# Nanobody variants against a transposase

A tryptophan near the C-terminus of the target, a transposase or possibly one domain of it, anchored the binding site. The starting nanobody rested two CDR2 side chains against it and hydrogen-bonded to its backbone, while framework residues and CDR3 lay along a nearby helix. All structures and binding effects described here were computed, and experiments would be needed to confirm them.

Target sequence: MRTRTLRFGLYADQQGLAWVREVVVAAVGSRSARIVGESVVRTFSGSELTTADVYDLLAEQWAVEHPGRSSGAREPVELRVHLVCSLRTWRAIRKTVIKALCPEGTAPHVCRVPWMAA

Starting nanobody: EVQLVESGGGVVQPGGSLRLSCAASGFTISNASMYWYRQAAGIERELIASIKDYGHLTYADSVKGRFTISRDNSENTMYLQMNSLRAEDTGLYYCVKYFMDDTPDDSPPPDKHWGQGTLVTVSS

Structure prediction before any mutation:
């Protein structure tokens, strides 16, 4: 099995990050996968762009979903989780995380943490 | 080269309908988060709708129930169906693509690409 990376752009404060980490751990669960590393980044190697530059649409999504409310300590970041697993297991974990991050449906809904996934 | 080409804008009376298209090239639309923005003269642009992985959709309150975002993966095209149009819907409508590489560490930062926009005018 190879090392494979989950990457999520998030508009999060510390509580939001903690929650997303819990979602990832739960999605790994009893699957044939092992978390071997994790990082939260605000910059990209070889680029002057920051996560605030790249993920500005997530802050805009939050503002649209929470009119008139302060965003507090939320900032655009990228969560990276390094897994040892098969590609099939990586895809299954990624799908499980995405489904847990925000409820699906045709009714209006609000994401606790606006997200973007690779 | 990533390109986004909006079309379908035009002049329509209040209560009318339009369907906007965003034809994509240089990437596969199903692998991207796609957004519609609009900008009226003298106003900051407004995020109005998005479609993400697994069909996750969001809408601004100002368009809920009137606009529907969708995509056709076989045509590599995103759509915005706009019904019950109002004068305040007048503006330049942009599609935006957010690319996230689903491959390994140290990939280039995700890019966003904007189309040129298509003009929607709602007037009697």
């Amino acid at each position: 099995m190879r090392t494979r990376t989950l990457r999520f752009g998030l508009y999060a404060d510390q509580q939001g990050l903690a929650w997303v980490r819990e979602v990832v751990v739960a999605a790994v669960g009893s699957r044939s996968a092992r978390i071997v590393g994790e990082s939260v980044v605000r910059t990209f190697s070889g680029s002057e762009l920051t996560t605030a530059d790249v993920y500005d649409l997530l802050a805009e999504q939050w503002a649209v979903e929470h009119p008139g409310r302060s965003s507090g300590a939320r900032e655009p970041v990228e969560l990276r989780v390094h897994l040892v697993c098969s590609l099939r297991t990586w895809r299954a974990i990624r799908k499980t995380v995405i489904k847990a991050l925000c409820p699906e449906g045709t009714a209006p809904h609000v994401c606790r943490v606006p997200w973007m996934a690779a | 080269e990533v390109q986004l080409v909006e079309s379908g804008g035009g002049v329509v009376q209040p209560g009318g309908s339009l369907r906007l298209s965003c034809a994509a090239s240089g990437f596969t639309i199903s692998n991207a988060s796609m957004y519609w923005y609009r900008q009226a003269a003298g106003i900051e642009r407004e995020l109005i709708a998005s479609i993400k992985d697994y069909g996750h959709l969001t809408y601004a309150d100002s368009v809920k129930g009137r606009f529907t975002i969708s995509r056709d993966n076989s045509e590599n095209t995103m759509y915005l169906q706009m019904n019950s149009l109002r004068a305040e819907d007048t503006g330049l409508y942009y599609c935006v693509k957010y690319f996230m590489d689903d491959t390994p560490d140290d990939s280039p930062p995700p890019d966003k690409h904007w189309g040129q926009g298509t003009l929607v005018t709602v007037s009697s």

Residues were numbered sequentially along each chain rather than by an antibody scheme. Each variant was compared with the parent sequence, meaning the best design up to that point.

## CDR2 and the basic helix

The CDR2 substitution p.Asp53Glu was predicted to stabilize the complex. Binder Asp53 had formed a salt bridge with target Arg94 and touched target Ile98, and glutamate kept only the bridge. Its extra methylene may have let the carboxylate meet the arginine with less strain. Elsewhere, binder Leu57 reached target Thr106, and binder Tyr35 left target Met116. Glu53 was carried forward.

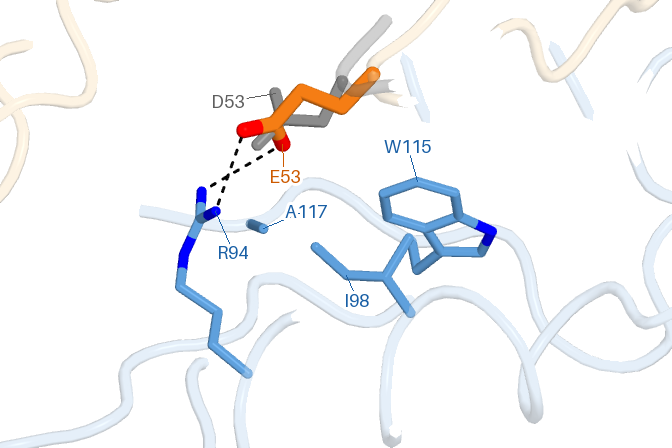
The p.Asp53Glu substitution, with the old side chain in gray, the new one in orange, and target Arg94, Ile98, Trp115 and Ala117 in blue. Dashes in these pictures mark polar contacts in a single prediction; the text counts only contacts that most of the models share.

One position along, p.Tyr54Arg was predicted to impair binding. The tyrosine had lain against target Lys95 and Ile98, whereas arginine met target Ile98 and Lys99, and binder His56 lost contacts with target Cys102 and Trp115. A positive charge probably suited this lysine-rich helix less well than an aromatic ring. Tyr54 stayed in the binder.

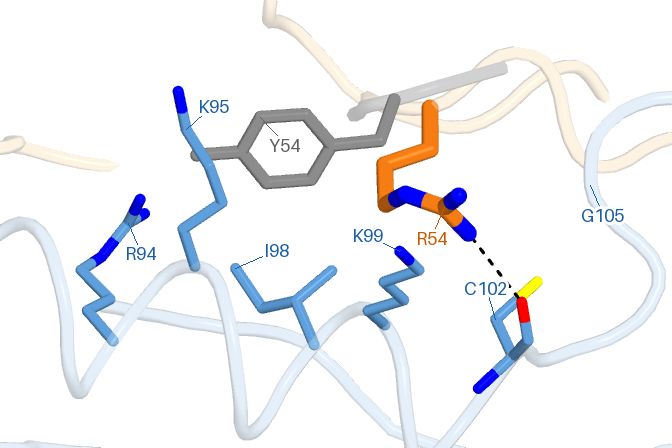
The p.Tyr54Arg substitution beside target Arg94, Lys95, Ile98 and Lys99.

## CDR3 and CDR2 at the flanks of the site

In CDR3, p.Pro108Val left predicted binding essentially unchanged. Proline had only grazed target Arg7, while valine made a backbone hydrogen bond to it, and binder Asp106 gained contacts with target Arg7 and Arg80. Losses elsewhere, including binder Pro104 against target Trp90, may have offset these gains. The substitution was not kept.

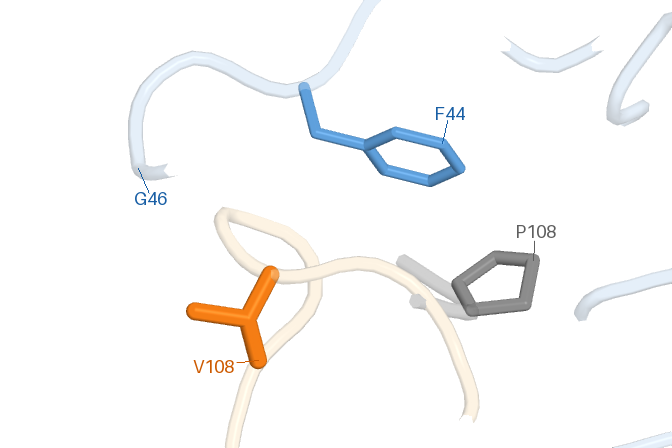
The p.Pro108Val substitution near target Phe44 and Gly46, with the old binder overlaid on the new pose.

By the model, the CDR2 variant p.His56Tyr was about as likely to bind as the parent sequence. Both rings touched target Ile98, Cys102 and Trp115. Tyrosine exchanged target His109 for Gly105 and gave up the hydrogen bond to the Cys102 backbone. This patch apparently accepted either aromatic ring, and histidine was retained.

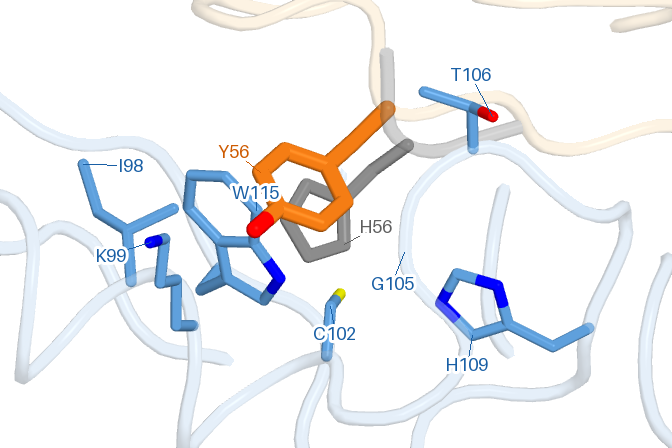
The p.His56Tyr substitution among target Ile98, Cys102, Gly105, His109 and Trp115.

## Along the CDR3 loop

The substitution p.Pro110Tyr was predicted to improve binding greatly. Proline had touched only target Val54, while tyrosine spanned target Leu49 and Val54. Nearby, binder Asp106 gained a hydrogen bond to target Ser45 and a salt bridge with target Arg80, and the backbone of binder Pro104 bonded to target Arg7. The larger ring plausibly covered more hydrophobic surface, and removing proline's backbone constraint may have helped the loop settle. Tyr110 joined Glu53 in the parent sequence.

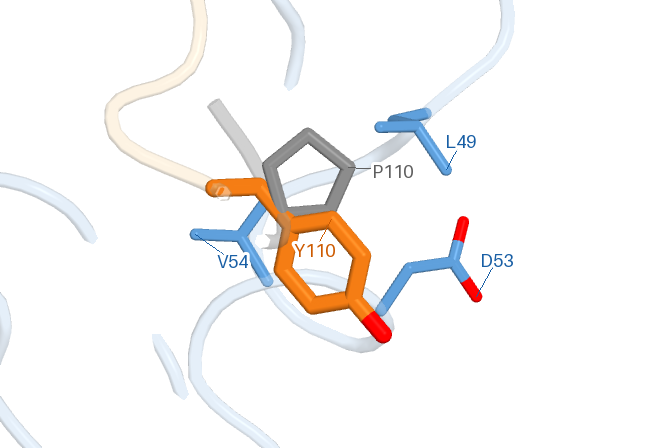
The p.Pro110Tyr substitution with target Leu49, Asp53 and Val54.

Two residues earlier, p.Pro108Thr was predicted to destabilize the complex. In the current parent sequence, binder Pro108 rested on target Phe44, Ser47 and Leu49, but threonine found no lasting partner. The loop's hydrogen bonds to target Arg7 and Ser45 also disappeared. Proline now had packing to lose, which may explain why this substitution was costly when valine had been tolerated earlier. Pro108 remained.

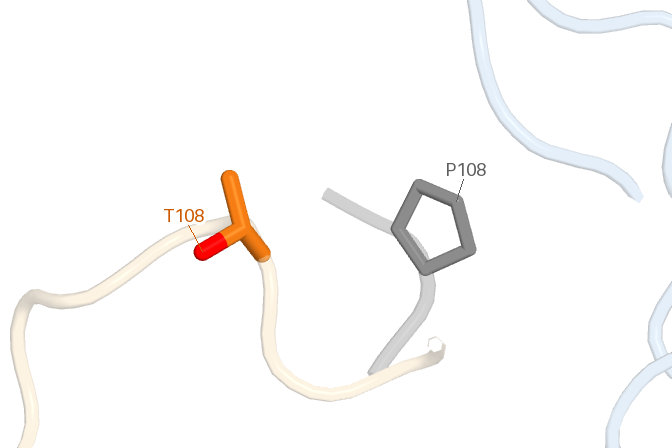
The p.Pro108Thr substitution, with the old binder overlaid on the new pose and no target residue near enough to be drawn.

With p.Asp101Ser, the nanobody was more likely to bind, by the model. Aspartate had made no consistent contact, and serine only brushed target Trp90, Arg94 and Ala118. However, binder Phe99 gained packing against target Val54, and binder Pro104 against target Leu87 and Trp90, although some hydrogen bonds were lost. A small, neutral side chain may have let CDR3 sit closer to these nonpolar surfaces. Ser101 was added to the parent sequence.

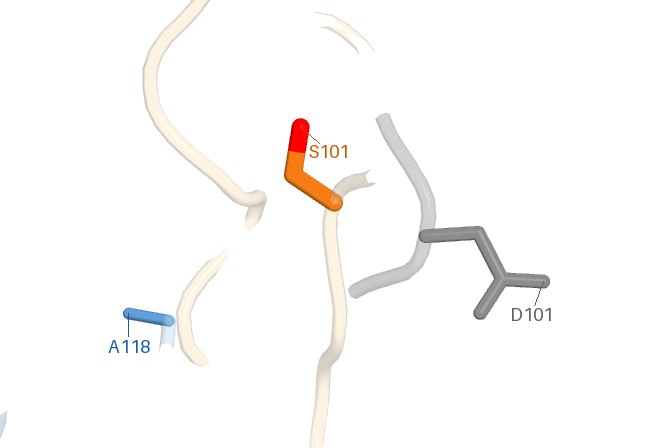
The p.Asp101Ser substitution near target Ala118, with the old binder overlaid on the new pose.

Binding was predicted to be impaired by p.Asp105Phe, in the middle of CDR3. The aspartate had formed salt bridges with target Arg2 and Arg4. Phenylalanine instead lay against target Thr5, Arg7, Arg80 and His82, with a backbone hydrogen bond to Arg80, while binder Phe99 and Pro104 lost some of their packing. The new contacts apparently could not replace charge pairing on so basic a surface, and Asp105 was kept.

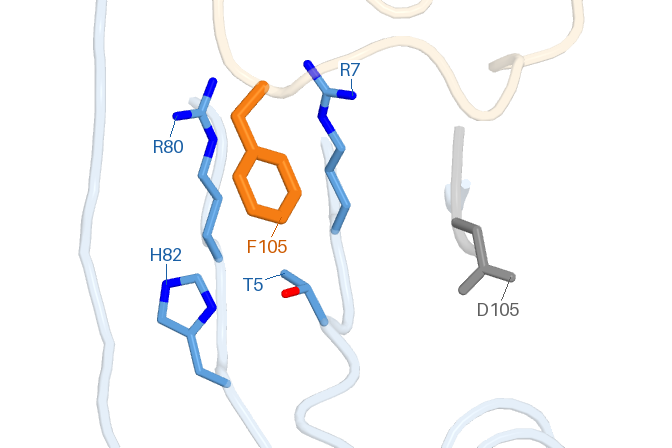
The p.Asp105Phe substitution with target Thr5, Arg7, Arg80 and His82, the old binder overlaid on the new pose.

## CDR2 and the base of CDR3

The CDR2 substitution p.Gly55Asp had no clear effect on predicted stability. Glycine had skimmed target Thr106, aspartate made no persistent contact, and the rest of the interface was unchanged. The added carboxylate probably faced solvent, and it was not adopted.

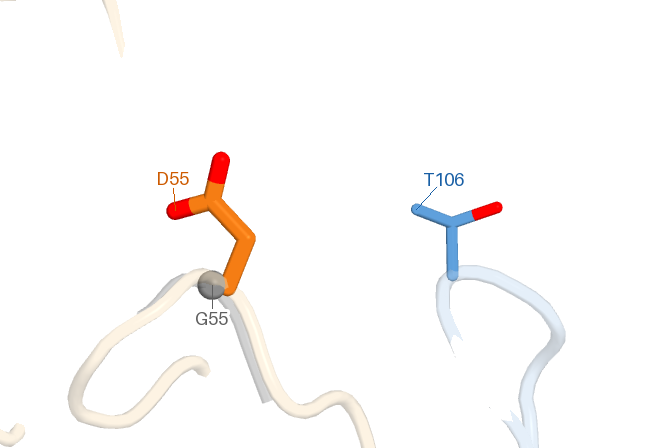
The p.Gly55Asp substitution near target Thr106.

Near the start of CDR3, p.Phe99Val was predicted to destabilize the complex. Phenylalanine had covered a hydrophobic patch of target Val54, Tyr55, Met116 and Ala118, and valine held none of these contacts. The pose shifted, separating binder Pro104 from target Leu87 and Trp90 and breaking the hydrogen bond from binder Tyr98 to target Asp56. Valine was probably too short to reach the patch. Phe99 stayed.

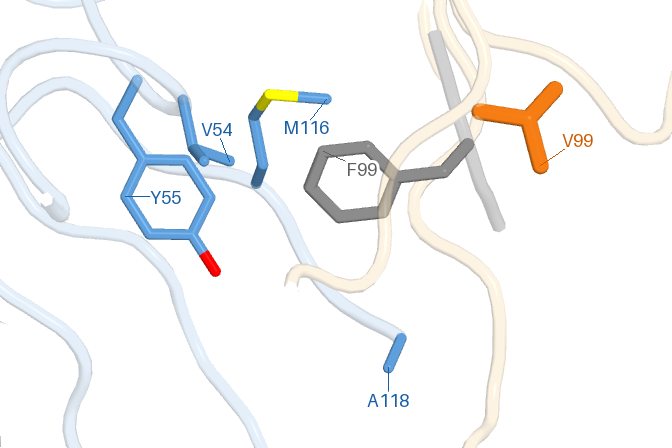
The p.Phe99Val substitution with target Val54, Tyr55, Met116 and Ala118.

The variant p.Tyr59Lys, at the end of CDR2, was less likely to bind, by the model. Tyrosine had leaned on target Pro108, whereas lysine scarcely reached target Val64. Despite some gains elsewhere, binder Asp61 lost its backbone hydrogen bond with target Val64 and its contact with target Pro67. Aromatic rings pack well against proline, and a flexible, charged chain was presumably a poor substitute. The parent sequence was unchanged.

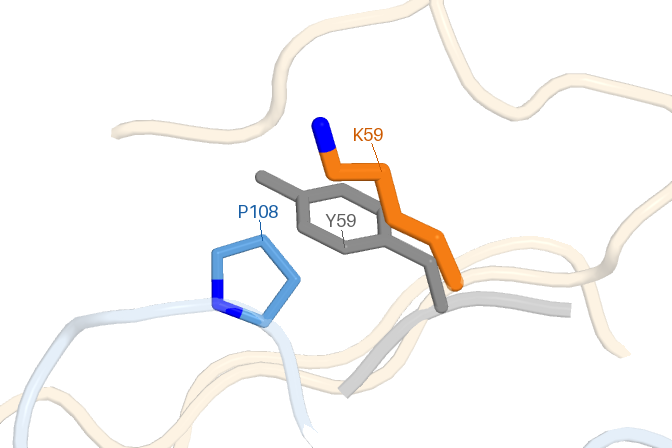
The p.Tyr59Lys substitution beside target Pro108.

Back in CDR3, p.Tyr98Arg was predicted to impair binding. Tyrosine had hydrogen-bonded to target Asp56 and lain against target Leu57 and Met116. Arginine kept that packing, formed a salt bridge with Asp56 and bonded to the backbone of target Val54, so the contacts did not explain the result. The cost of partly burying a flexible, charged group was one possibility. Tyr98 was retained.

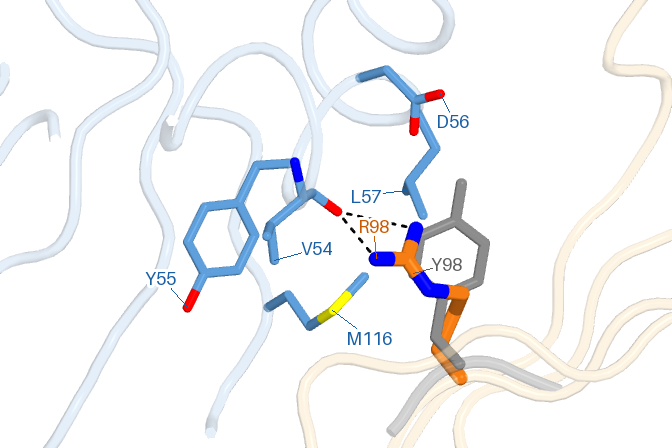
The p.Tyr98Arg substitution among target Val54, Tyr55, Asp56, Leu57 and Met116.

Removing a hydroxyl from CDR3 with p.Tyr110Phe was predicted to destabilize the complex. In this parent sequence, the tyrosine touched target Phe44 and Val54 and hydrogen-bonded to target Glu78. Phenylalanine moved onto target Tyr55, Met116 and Ala118, and binder Phe99 lost most of its hold on that patch. The hydroxyl may have held the ring in its own site, keeping the two aromatics from competing. Tyr110 remained.

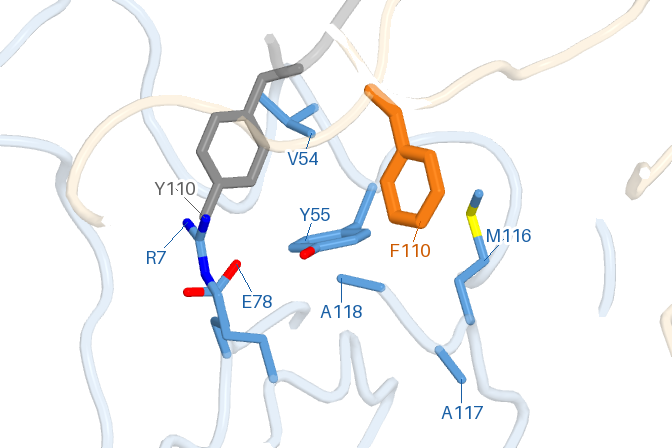
The p.Tyr110Phe substitution with target Val54, Tyr55, Glu78, Met116 and Ala118.

## The target's basic surfaces

By the model, p.Tyr54Val in CDR2 made binding less likely. Valine preserved the tyrosine's contact with target Ile98 but not the one with target Lys95. Arginine had lost the same contact, suggesting that the ring's reach along the lysine mattered. The binder kept its tyrosine.

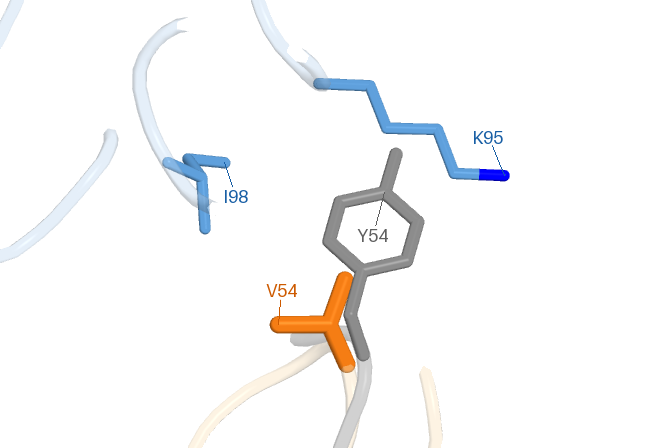
The p.Tyr54Val substitution beside target Lys95 and Ile98.

In CDR3, p.Ser107Asn was predicted neither to improve nor to impair binding. Serine had made glancing contact with target Arg7, and asparagine formed a hydrogen bond to it. Such a bond, if exposed, probably did little more than replace one to water. The substitution was not carried forward.

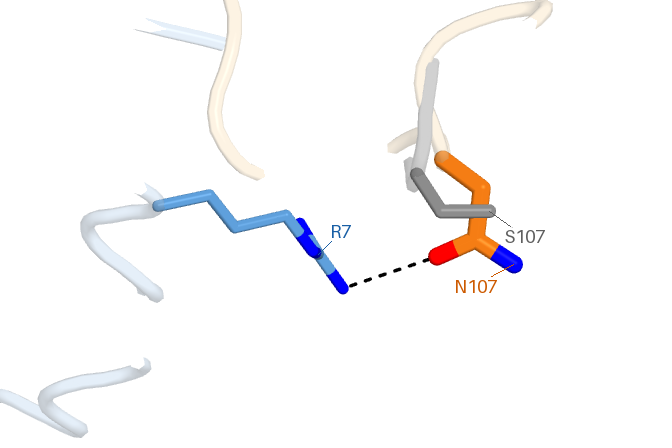
The p.Ser107Asn substitution near target Arg7.

## The whole interface

The best design was p.Asp53Glu + p.Asp101Ser + p.Pro110Tyr. By the model, it was far more likely to bind than the starting nanobody, and its interface was predicted with confidence.

Final sequence: EVQLVESGGGVVQPGGSLRLSCAASGFTISNASMYWYRQAAGIERELIASIKEYGHLTYADSVKGRFTISRDNSENTMYLQMNSLRAEDTGLYYCVKYFMSDTPDDSPPYDKHWGQGTLVTVSS

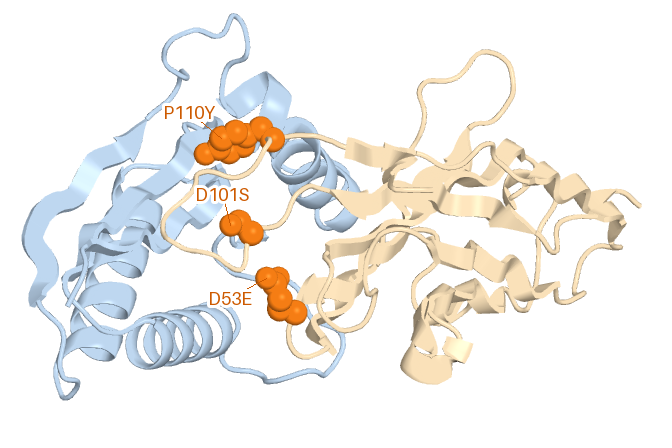
The final complex, with the target in pale blue, the binder in pale orange, and the side chains that differ from the start as orange spheres.

The predictions favored aromatic side chains around the target's hydrophobic Val54 and Met116. Binder Phe99 covered that patch, flanked by binder Tyr98 and Tyr110, which hydrogen-bonded to target Asp56 and Glu78, respectively. In CDR2, they favored Tyr54 against target Lys95 and Ile98, and Tyr59 against target Pro108. Either histidine or tyrosine served at binder position 56, beside target Trp115.

Acidic residues were preferred where they met arginines, with binder Glu53 at target Arg94 and binder Asp105 at target Arg2 and Arg4. A small, neutral serine suited binder position 101, and proline was preferred to threonine at 108 once Tyr110 was present. The predictions argued against replacing the contacting aromatics with valine or positively charged residues, removing the Tyr110 hydroxyl, or trading the Asp105 salt bridges for a ring. Extra hydrogen bonds to target Arg7 brought no predicted gain on their own.